The target was an OmpA-like domain-containing protein from Flavobacteriales, possibly a single domain of it, and the binder was a nanobody. The site took in one face of a target helix and the strands and loops beside it.

Target sequence: MHIESHTDSRGEDAYNLALSDKRAAATMAWFIDKGIAKERLSAKGYGEEQLVNECSNGVKCTEKEHLLNRRSMFIRSN

Starting nanobody: QVQLVESGGGVVQTGDSLMLSCTVSGHISSNNILGWFRQTPRKQREFVAAIIVSNGITIYGNSVKGRFTVSRDNAKNMVYLRMNSLKPEDTAVYFCAVFGLGYEDDEPFPAVDYWGQGTQVTVSS

The two are predicted to dock like this:
């Protein structure tokens, strides 16, 4: 299972990338504690690099629109 | 909107097995986790077991590993919890839930989107 962590665009790019990396690693540890073998997991933070809408830096969006970008994804791996 | 209805609770004896069912109505995202929490009086709800929707991987709380099994029937929109080797400390209201992971600081926690009404499980000594 591949774990992706994403932030919204608010804040600096480097801060959001570092935050998403820490969250991805913590999420991996959470799943290991819940019984998933470490060898079945990988994790990466993407910060604000993969937004699902137009809410990039400098664009006014609602809190609901920003929430769509603050997400974790659990992707099937081979 | 999602509705969750639990069934299968009851009174059993230490060492018994019991299976809970949860009927899931509505649309579930592939990023959701489906599972079970439990609550005793004066305690916060505790994670029990769950299935990751995107890949079917199961996860368990430390107190139930090796004793409980979670499963899903996608065709019937059902989630099951099979509880073996029940102990008095398993006595609780069991809740079906749809959740994702939220973060407090850098620590993940279950952020529940929908709860069922709960079903009582009582394990007599």
């Amino acid at each position: 299972m591949h774990i992706e962590s994403h932030t919204d665009s608010r804040g600096e790019d480097a801060y959001n990338l570092a935050l998403s990396d820490k969250r991805a690693a913590a999420t991996m540890a959470w799943f290991i504690d819940k019984g998933i073998a470490k060898e079945r997991l990988s994790a990466k933070g993407y910060g604000e690099e993969q937004l699902v809408n137009e809410c990039s830096n400098g664009v006014k969006c609602t809190e609901k629109e920003h929430l769509l970008n603050r997400r974790s994804m659990f992707i099937r791996s081979n | 909107q999602v509705q969750l209805v639990e069934s299968g609770g009851g009174v059993v004896q230490t060492g018994d097995s019991l299976m809970l069912s949860c009927t899931v109505s509505g649309h579930i995202s592939s990023n959701n986790i489906l599972g079970w929490f439990r609550q005793t009086p004066r305690k916060q709800r505790e994670f029990v077991a769950a299935i990751i929707v995107s890949n079917g991987i199961t996860i368990y709380g430390n107190s139930v590993k090796g004793r409980f099994t979670v499963s899903r029937d996608n065709a019937k929109n059902m989630v099951y919890l099979r509880m073996n080797s029940l102990k008095p400390e398993d006595t609780a209201v069991y809740f079906c839930a749809v959740f994702g992971l939220g973060y407090e600081d850098d620590e993940p926690f279950p952020a529940v989107d929908y709860w069922g009404q709960g079903t009582q499980v009582t394990v007599s000594s």

Residues are numbered sequentially along each chain, not by an antibody scheme. All structures and outcomes here were computed, and none was tested at the bench.

At the start, the nanobody's CDR3 lay along the target helix from K22 to F31. CDR1 and CDR2 met target M1, I36 and the stretch from M73 to R76, while the framework reached D33 and K34 at the helix's end. Each mutant was built on the best design so far, the reference, and compared with it.

The first mutant was I59Y, in CDR2, where the isoleucine sat against target W30, F31, K34 and I36. With this mutation, the predicted affinity slipped. No reliable pose emerged, so I can only infer that a tyrosine was too bulky for such an enclosed spot. The starting design remained the reference.

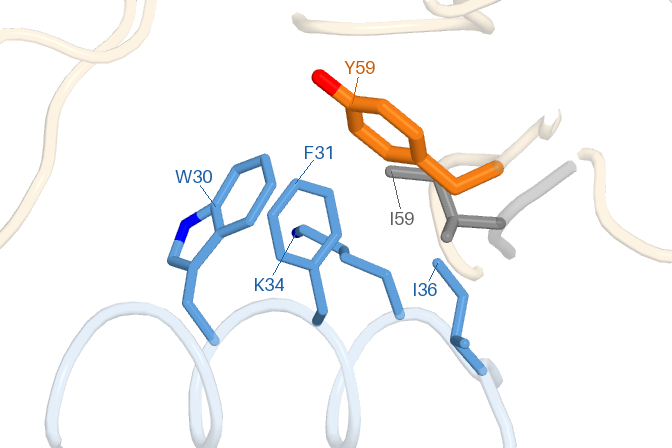
I59Y is shown with target W30, F31, K34 and I36, with the old side chain in gray, the new one in orange and target residues in blue. Only one of the repeated predictions is pictured each time, with dashes for its possible hydrogen bonds; the text goes by what most predictions agree on, which may be fewer bonds.

I52Y changed another CDR2 isoleucine, which touched target M1, F31 and F74. Predicted binding dropped, and the mutant was set aside. Again the complex could not be placed with confidence; a large ring probably did not fit among these hydrophobic neighbours.

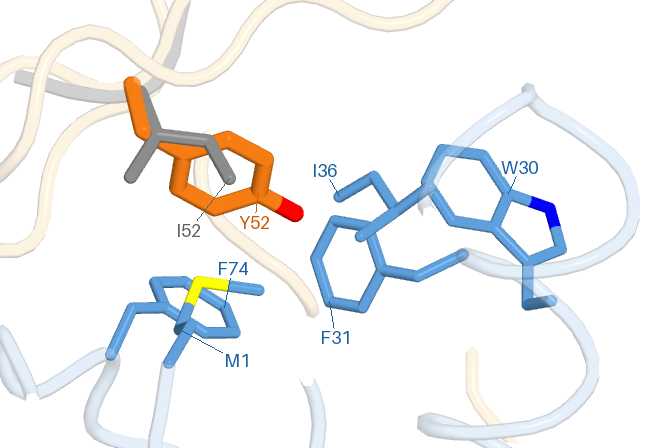
I52Y, laid onto the earlier design's pose, is shown with target M1, W30, F31, I36 and F74.

I33E+I59Q replaced CDR1's contact with target F74 and CDR2's contact with W30, F31, K34 and I36. The variant was predicted to perform worse than the reference and was discarded. It had no convincing pose. Polar groups pay to shed their water against greasy surfaces, which could have counted against either mutation.

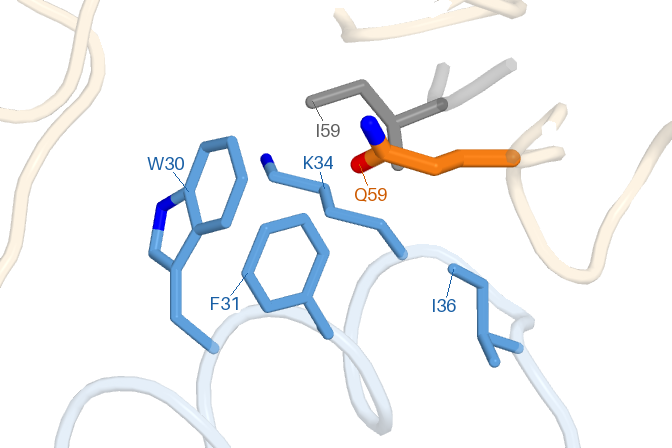
The I59Q mutation is shown with target W30, F31, K34 and I36.

L101V+Y103D altered CDR3. The leucine had rested on target W30, F31 and F74, while the tyrosine lay against R23 and hydrogen-bonded to T27 and S72. Predicted affinity was preserved, leaving the reference unchanged. The pose shifted, however: V101 now met target R23 and S72, D103 only grazed L67 and R70, and binder F47 picked up W30. New contacts may have offset the lost ones, so this said little about either position in the original pose.

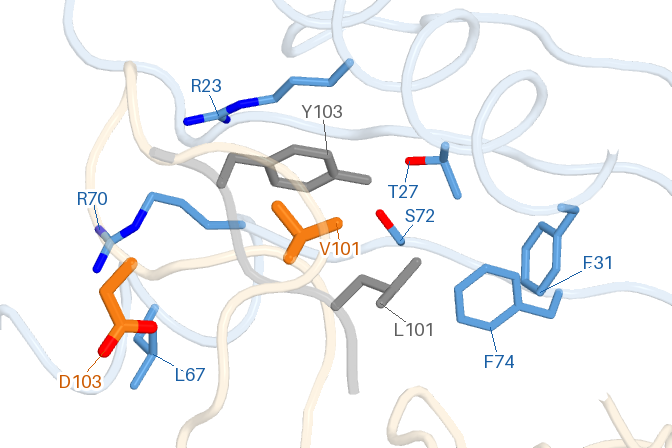
L101V+Y103D is shown with target R23, T27, F31, L67, R70, S72 and F74.

N55F replaced a CDR2 asparagine that leaned on target R76. Computed binding stayed level, and the mutation was not kept. The ring spread over target M1, F74, I75 and R76, and binder N31 gained hydrogen bonds to the target backbone. But binder S54 and L101 lost their hold on F74, so the changes plausibly cancelled.

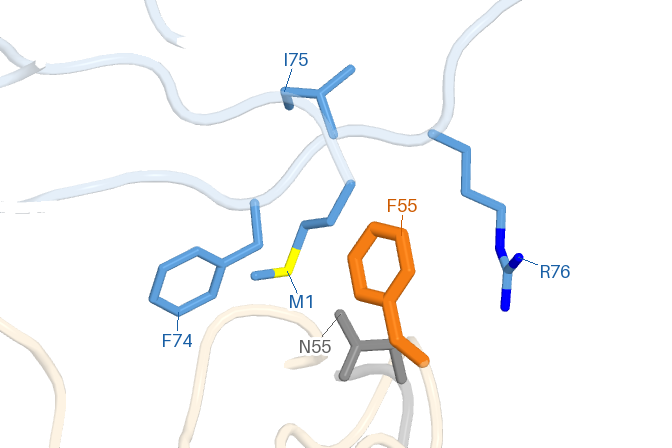
N55F is shown with target M1, F74, I75 and R76.

D106E+P110G changed the CDR3 residues touching target K22 and W30, respectively. This variant was predicted to do worse than the reference, which stood. There was no trustworthy pose to inspect. Glycine would remove a ring from the tryptophan and loosen the loop, a likely cost, although the glutamate may have contributed.

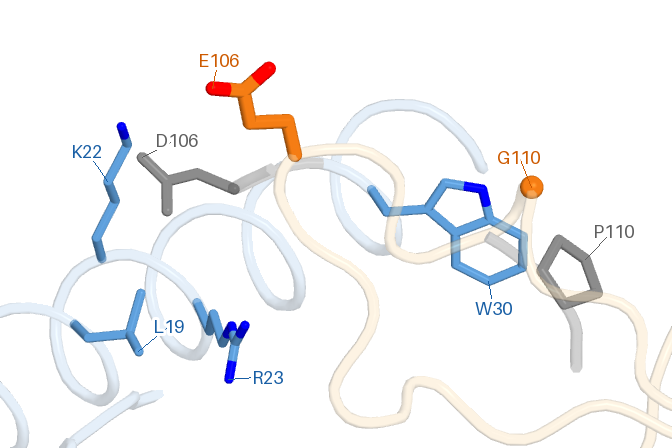
D106E+P110G is shown with target L19, K22, R23 and W30.

In I33M+S54Y, both original residues contacted target F74, the CDR1 isoleucine by packing and the CDR2 serine through a hydrogen bond to its backbone. The modelled affinity held, and the reference stayed. M33 reached target F31 instead, and Y54 covered M1, F74 and R76. Binder N31 again bonded to the target backbone, while L101 left F74. The serine's hydrogen bond appeared replaceable, at least in this combination.

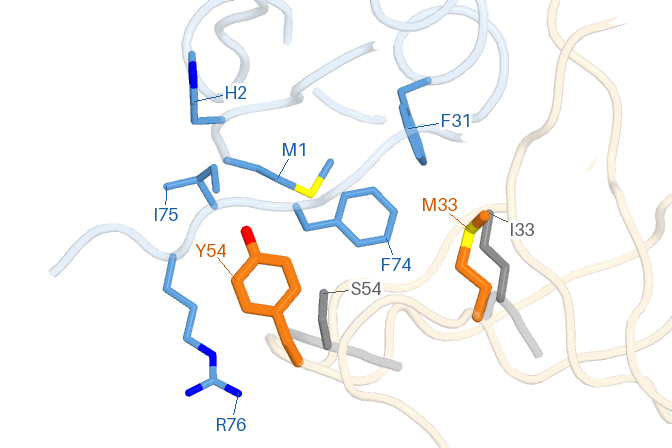
I33M+S54Y is shown with target M1, H2, F31, F74, I75 and R76.

I52T+S54F changed that same serine along with the isoleucine against target M1, F31 and F74. Binding was predicted to fall, and the pair went no further. No dependable pose was found. Since an aromatic ring had just been tolerated at 54, I suspected the smaller, more polar threonine, though it was never tried alone.

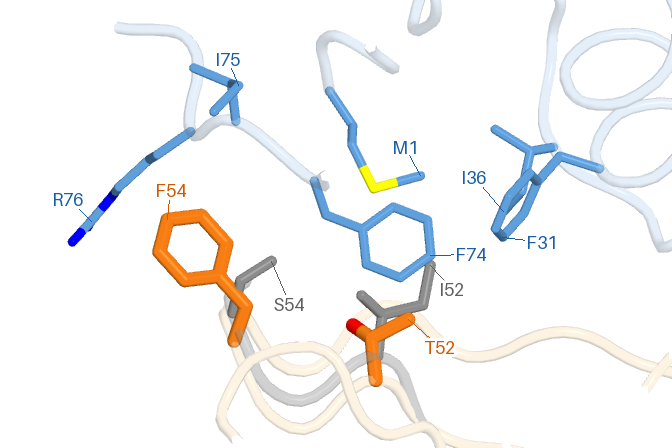
I52T+S54F is shown with target M1, F31, I36, F74, I75 and R76.

S54A+N55I replaced the CDR2 pair that contacted target F74 and R76. The variant was predicted to perform on par with the reference and was not adopted. A54 touched target F74 and bonded through its backbone to R76, while I55 lay on M1 and R76. This edge seemed to accept varied side chains without rewarding extra hydrophobic surface.

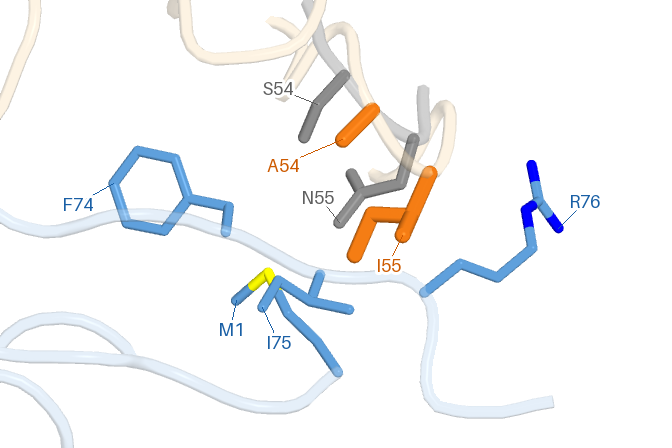
S54A+N55I is shown with target M1, F74, I75 and R76.

I57Q+L101F combined a CDR2 position touching target M1 and I36 with the CDR3 leucine on W30, F31 and F74. Predicted affinity climbed, and this became the reference. Q57 gave up target M1 but kept I36 and hydrogen-bonded to R40. F101 retained the leucine's partners and added T27. Binder F47 also gained target W30, while I52 lost F74. An amide beside an arginine and a ring among aromatics both made chemical sense, but this mutant could not divide the credit.

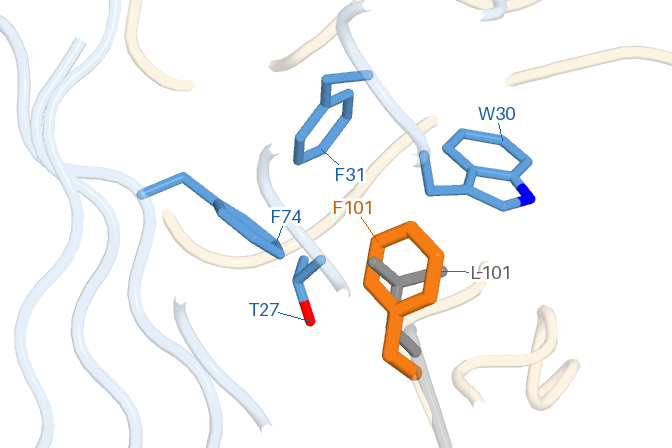
The L101F mutation is shown with target T27, W30, F31 and F74.

N31I+D105E changed a CDR1 asparagine against target M73 and a CDR3 aspartate whose backbone bonded to R23. Predicted binding dropped sharply, so neither was retained. I31 only brushed target M73 and F74, E105 hardly reached R23, and binder Q57 lost its bond to R40. Weakening both flanks of the interface at once might explain the size of the loss.

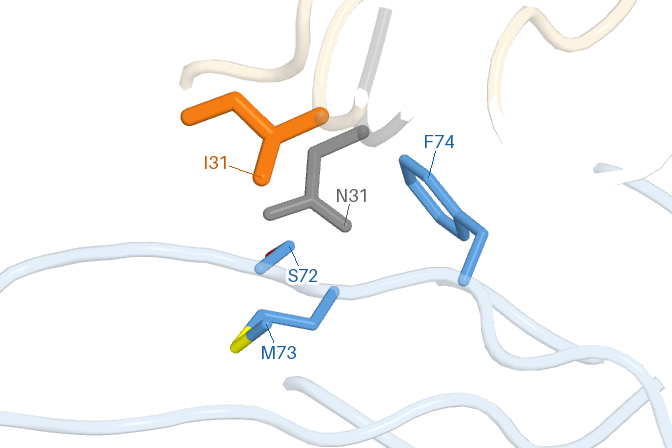
The N31I mutation is shown with target S72, M73 and F74.

F101M+Y103T removed the CDR3 ring on target T27, W30, F31 and F74, and the one contacting R23, T27 and S72. The variant fared worse than the reference in the prediction and was dropped. M101 missed target F31, and T103 only skimmed R23 and R70. The hydrogen bonds from binder Q57 and D105 also disappeared. In this pose, the smaller side chains probably left the surface poorly covered.

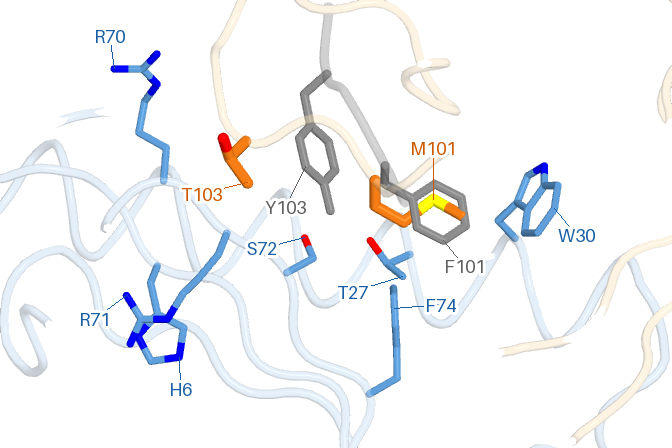
F101M+Y103T is shown with target H6, T27, W30, R70, R71, S72 and F74.

F101I changed only the phenylalanine against target T27, W30, F31 and F74. The computed affinity slipped, and F101 stayed. Like methionine, isoleucine kept the other partners but lost target F31, and binder F47 came off W30. This isolated a preference for phenylalanine over isoleucine, probably because the flat ring reached further across the aromatic cluster.

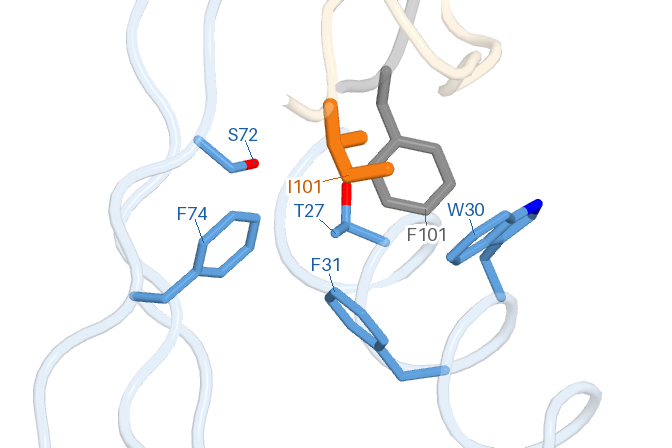
F101I is shown with target T27, W30, F31, S72 and F74.

I52F returned to the CDR2 isoleucine, which now touched target M1 and F31. Modelled binding dropped, and the reference was kept. The ring added target I36 and F74, yet binder I33 and I59 both lost F31. It seemed to gain its contacts by crowding out its neighbours. Together with the tyrosine and threonine mutants, this suggested a space suited to a medium-sized aliphatic residue.

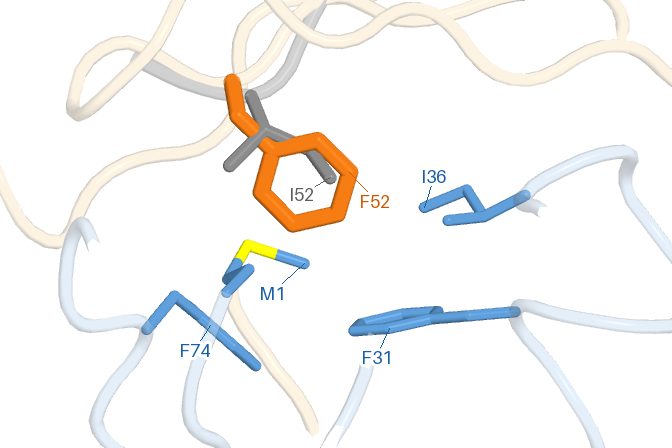
I52F is shown with target M1, F31, I36 and F74.

P108K replaced a CDR3 proline lying on target A26 and T27. The variant was predicted to underperform the reference and was not carried forward. The lysine found no lasting partner. Binder F109 took over target A26, but I33, Q57 and I59 lost contacts with F31, R40 and I36, respectively. The proline may have both fitted the helix surface and held the loop in shape.

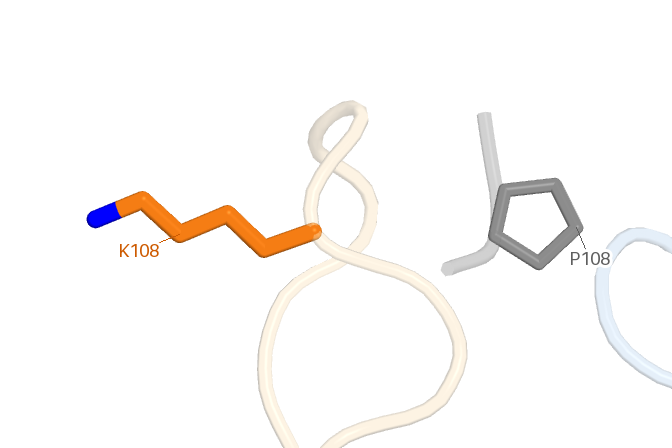
P108K is shown with the old binder laid onto the new pose, and no target residue is close enough to be drawn.

Y103F removed the hydroxyl from the CDR3 tyrosine that lay on target R23 and hydrogen-bonded to T27 and S72. Predicted affinity rose, making this the new reference. F103 kept R23, lost the hydrogen bonds and gained nothing, so the contacts did not explain the result. Perhaps those bonds had not repaid the cost of stripping water from the hydroxyl.

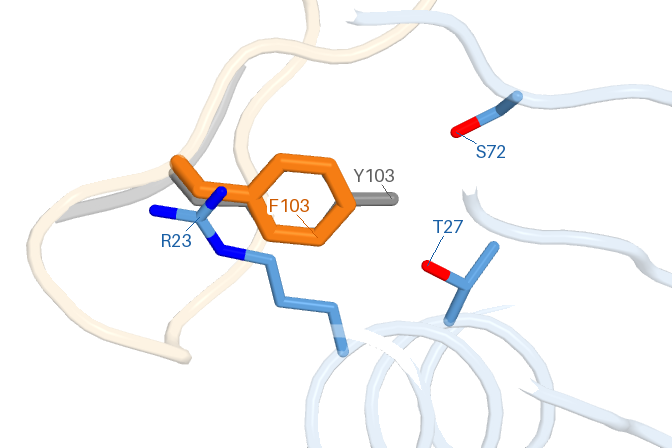
Y103F is shown with target R23, T27 and S72.

N55D+D106P changed the CDR2 residue on target R76 and the CDR3 residue on K22. Binding was predicted to rise, and both mutations were kept. D55 touched target M1 and R76, and P106 stayed on K22. Next door, binder D105 traded its backbone hydrogen bond to target R23 for a salt bridge and gained L19. The proline may have steadied the loop and positioned D105, while D55 brought negative charge near an arginine, but neither was tested alone.

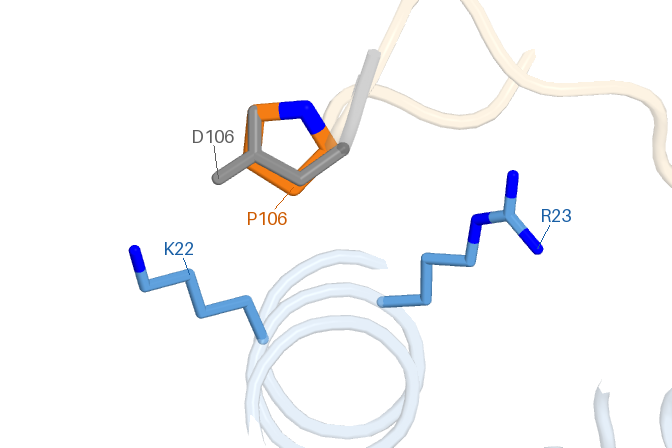
The D106P mutation is shown with target K22 and R23.

The best design therefore carried N55D+I57Q+L101F+Y103F+D106P. It was predicted to bind far better than the starting nanobody, with moderate confidence in the modelled interface.

Final nanobody: QVQLVESGGGVVQTGDSLMLSCTVSGHISSNNILGWFRQTPRKQREFVAAIIVSDGQTIYGNSVKGRFTVSRDNAKNMVYLRMNSLKPEDTAVYFCAVFGFGFEDPEPFPAVDYWGQGTQVTVSS

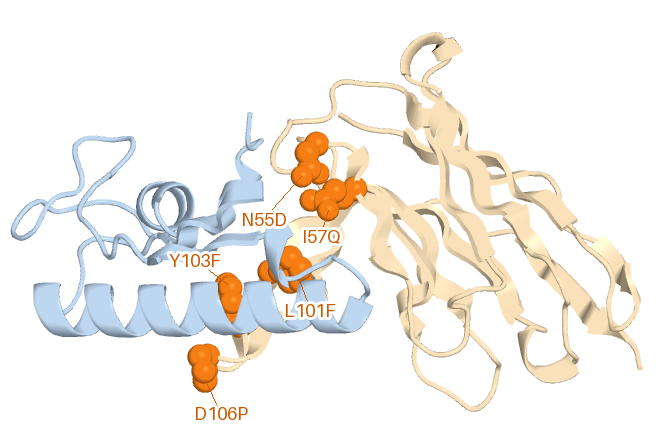
The whole final complex is shown with the target in pale blue, the binder in pale orange and the side chains that differ from the start as orange spheres.

Overall, the predictions favored close hydrophobic packing on target W30, F31 and F74, with phenylalanine at binder 101 and isoleucines at 33, 52 and 59. Along the helix, they favored phenylalanine over tyrosine at binder 103, against target R23, and prolines at 106, 108 and 110, although of those prolines only 108 was probed alone. Around this core, the favored design met the target's arginines with polar or acidic residues: Q57 at R40, D105 at R23 and D55 near R76, none of them individually isolated. Binder positions 54 and 55 were fairly tolerant, but added bulk there brought no predicted gain. The models argued against aromatic rings at binder 52 or 59, isoleucine at 101 and lysine at 108. On the evidence of paired mutations only, they also discouraged polar residues in the core, glycine at 110, and changing N31 and D105 together.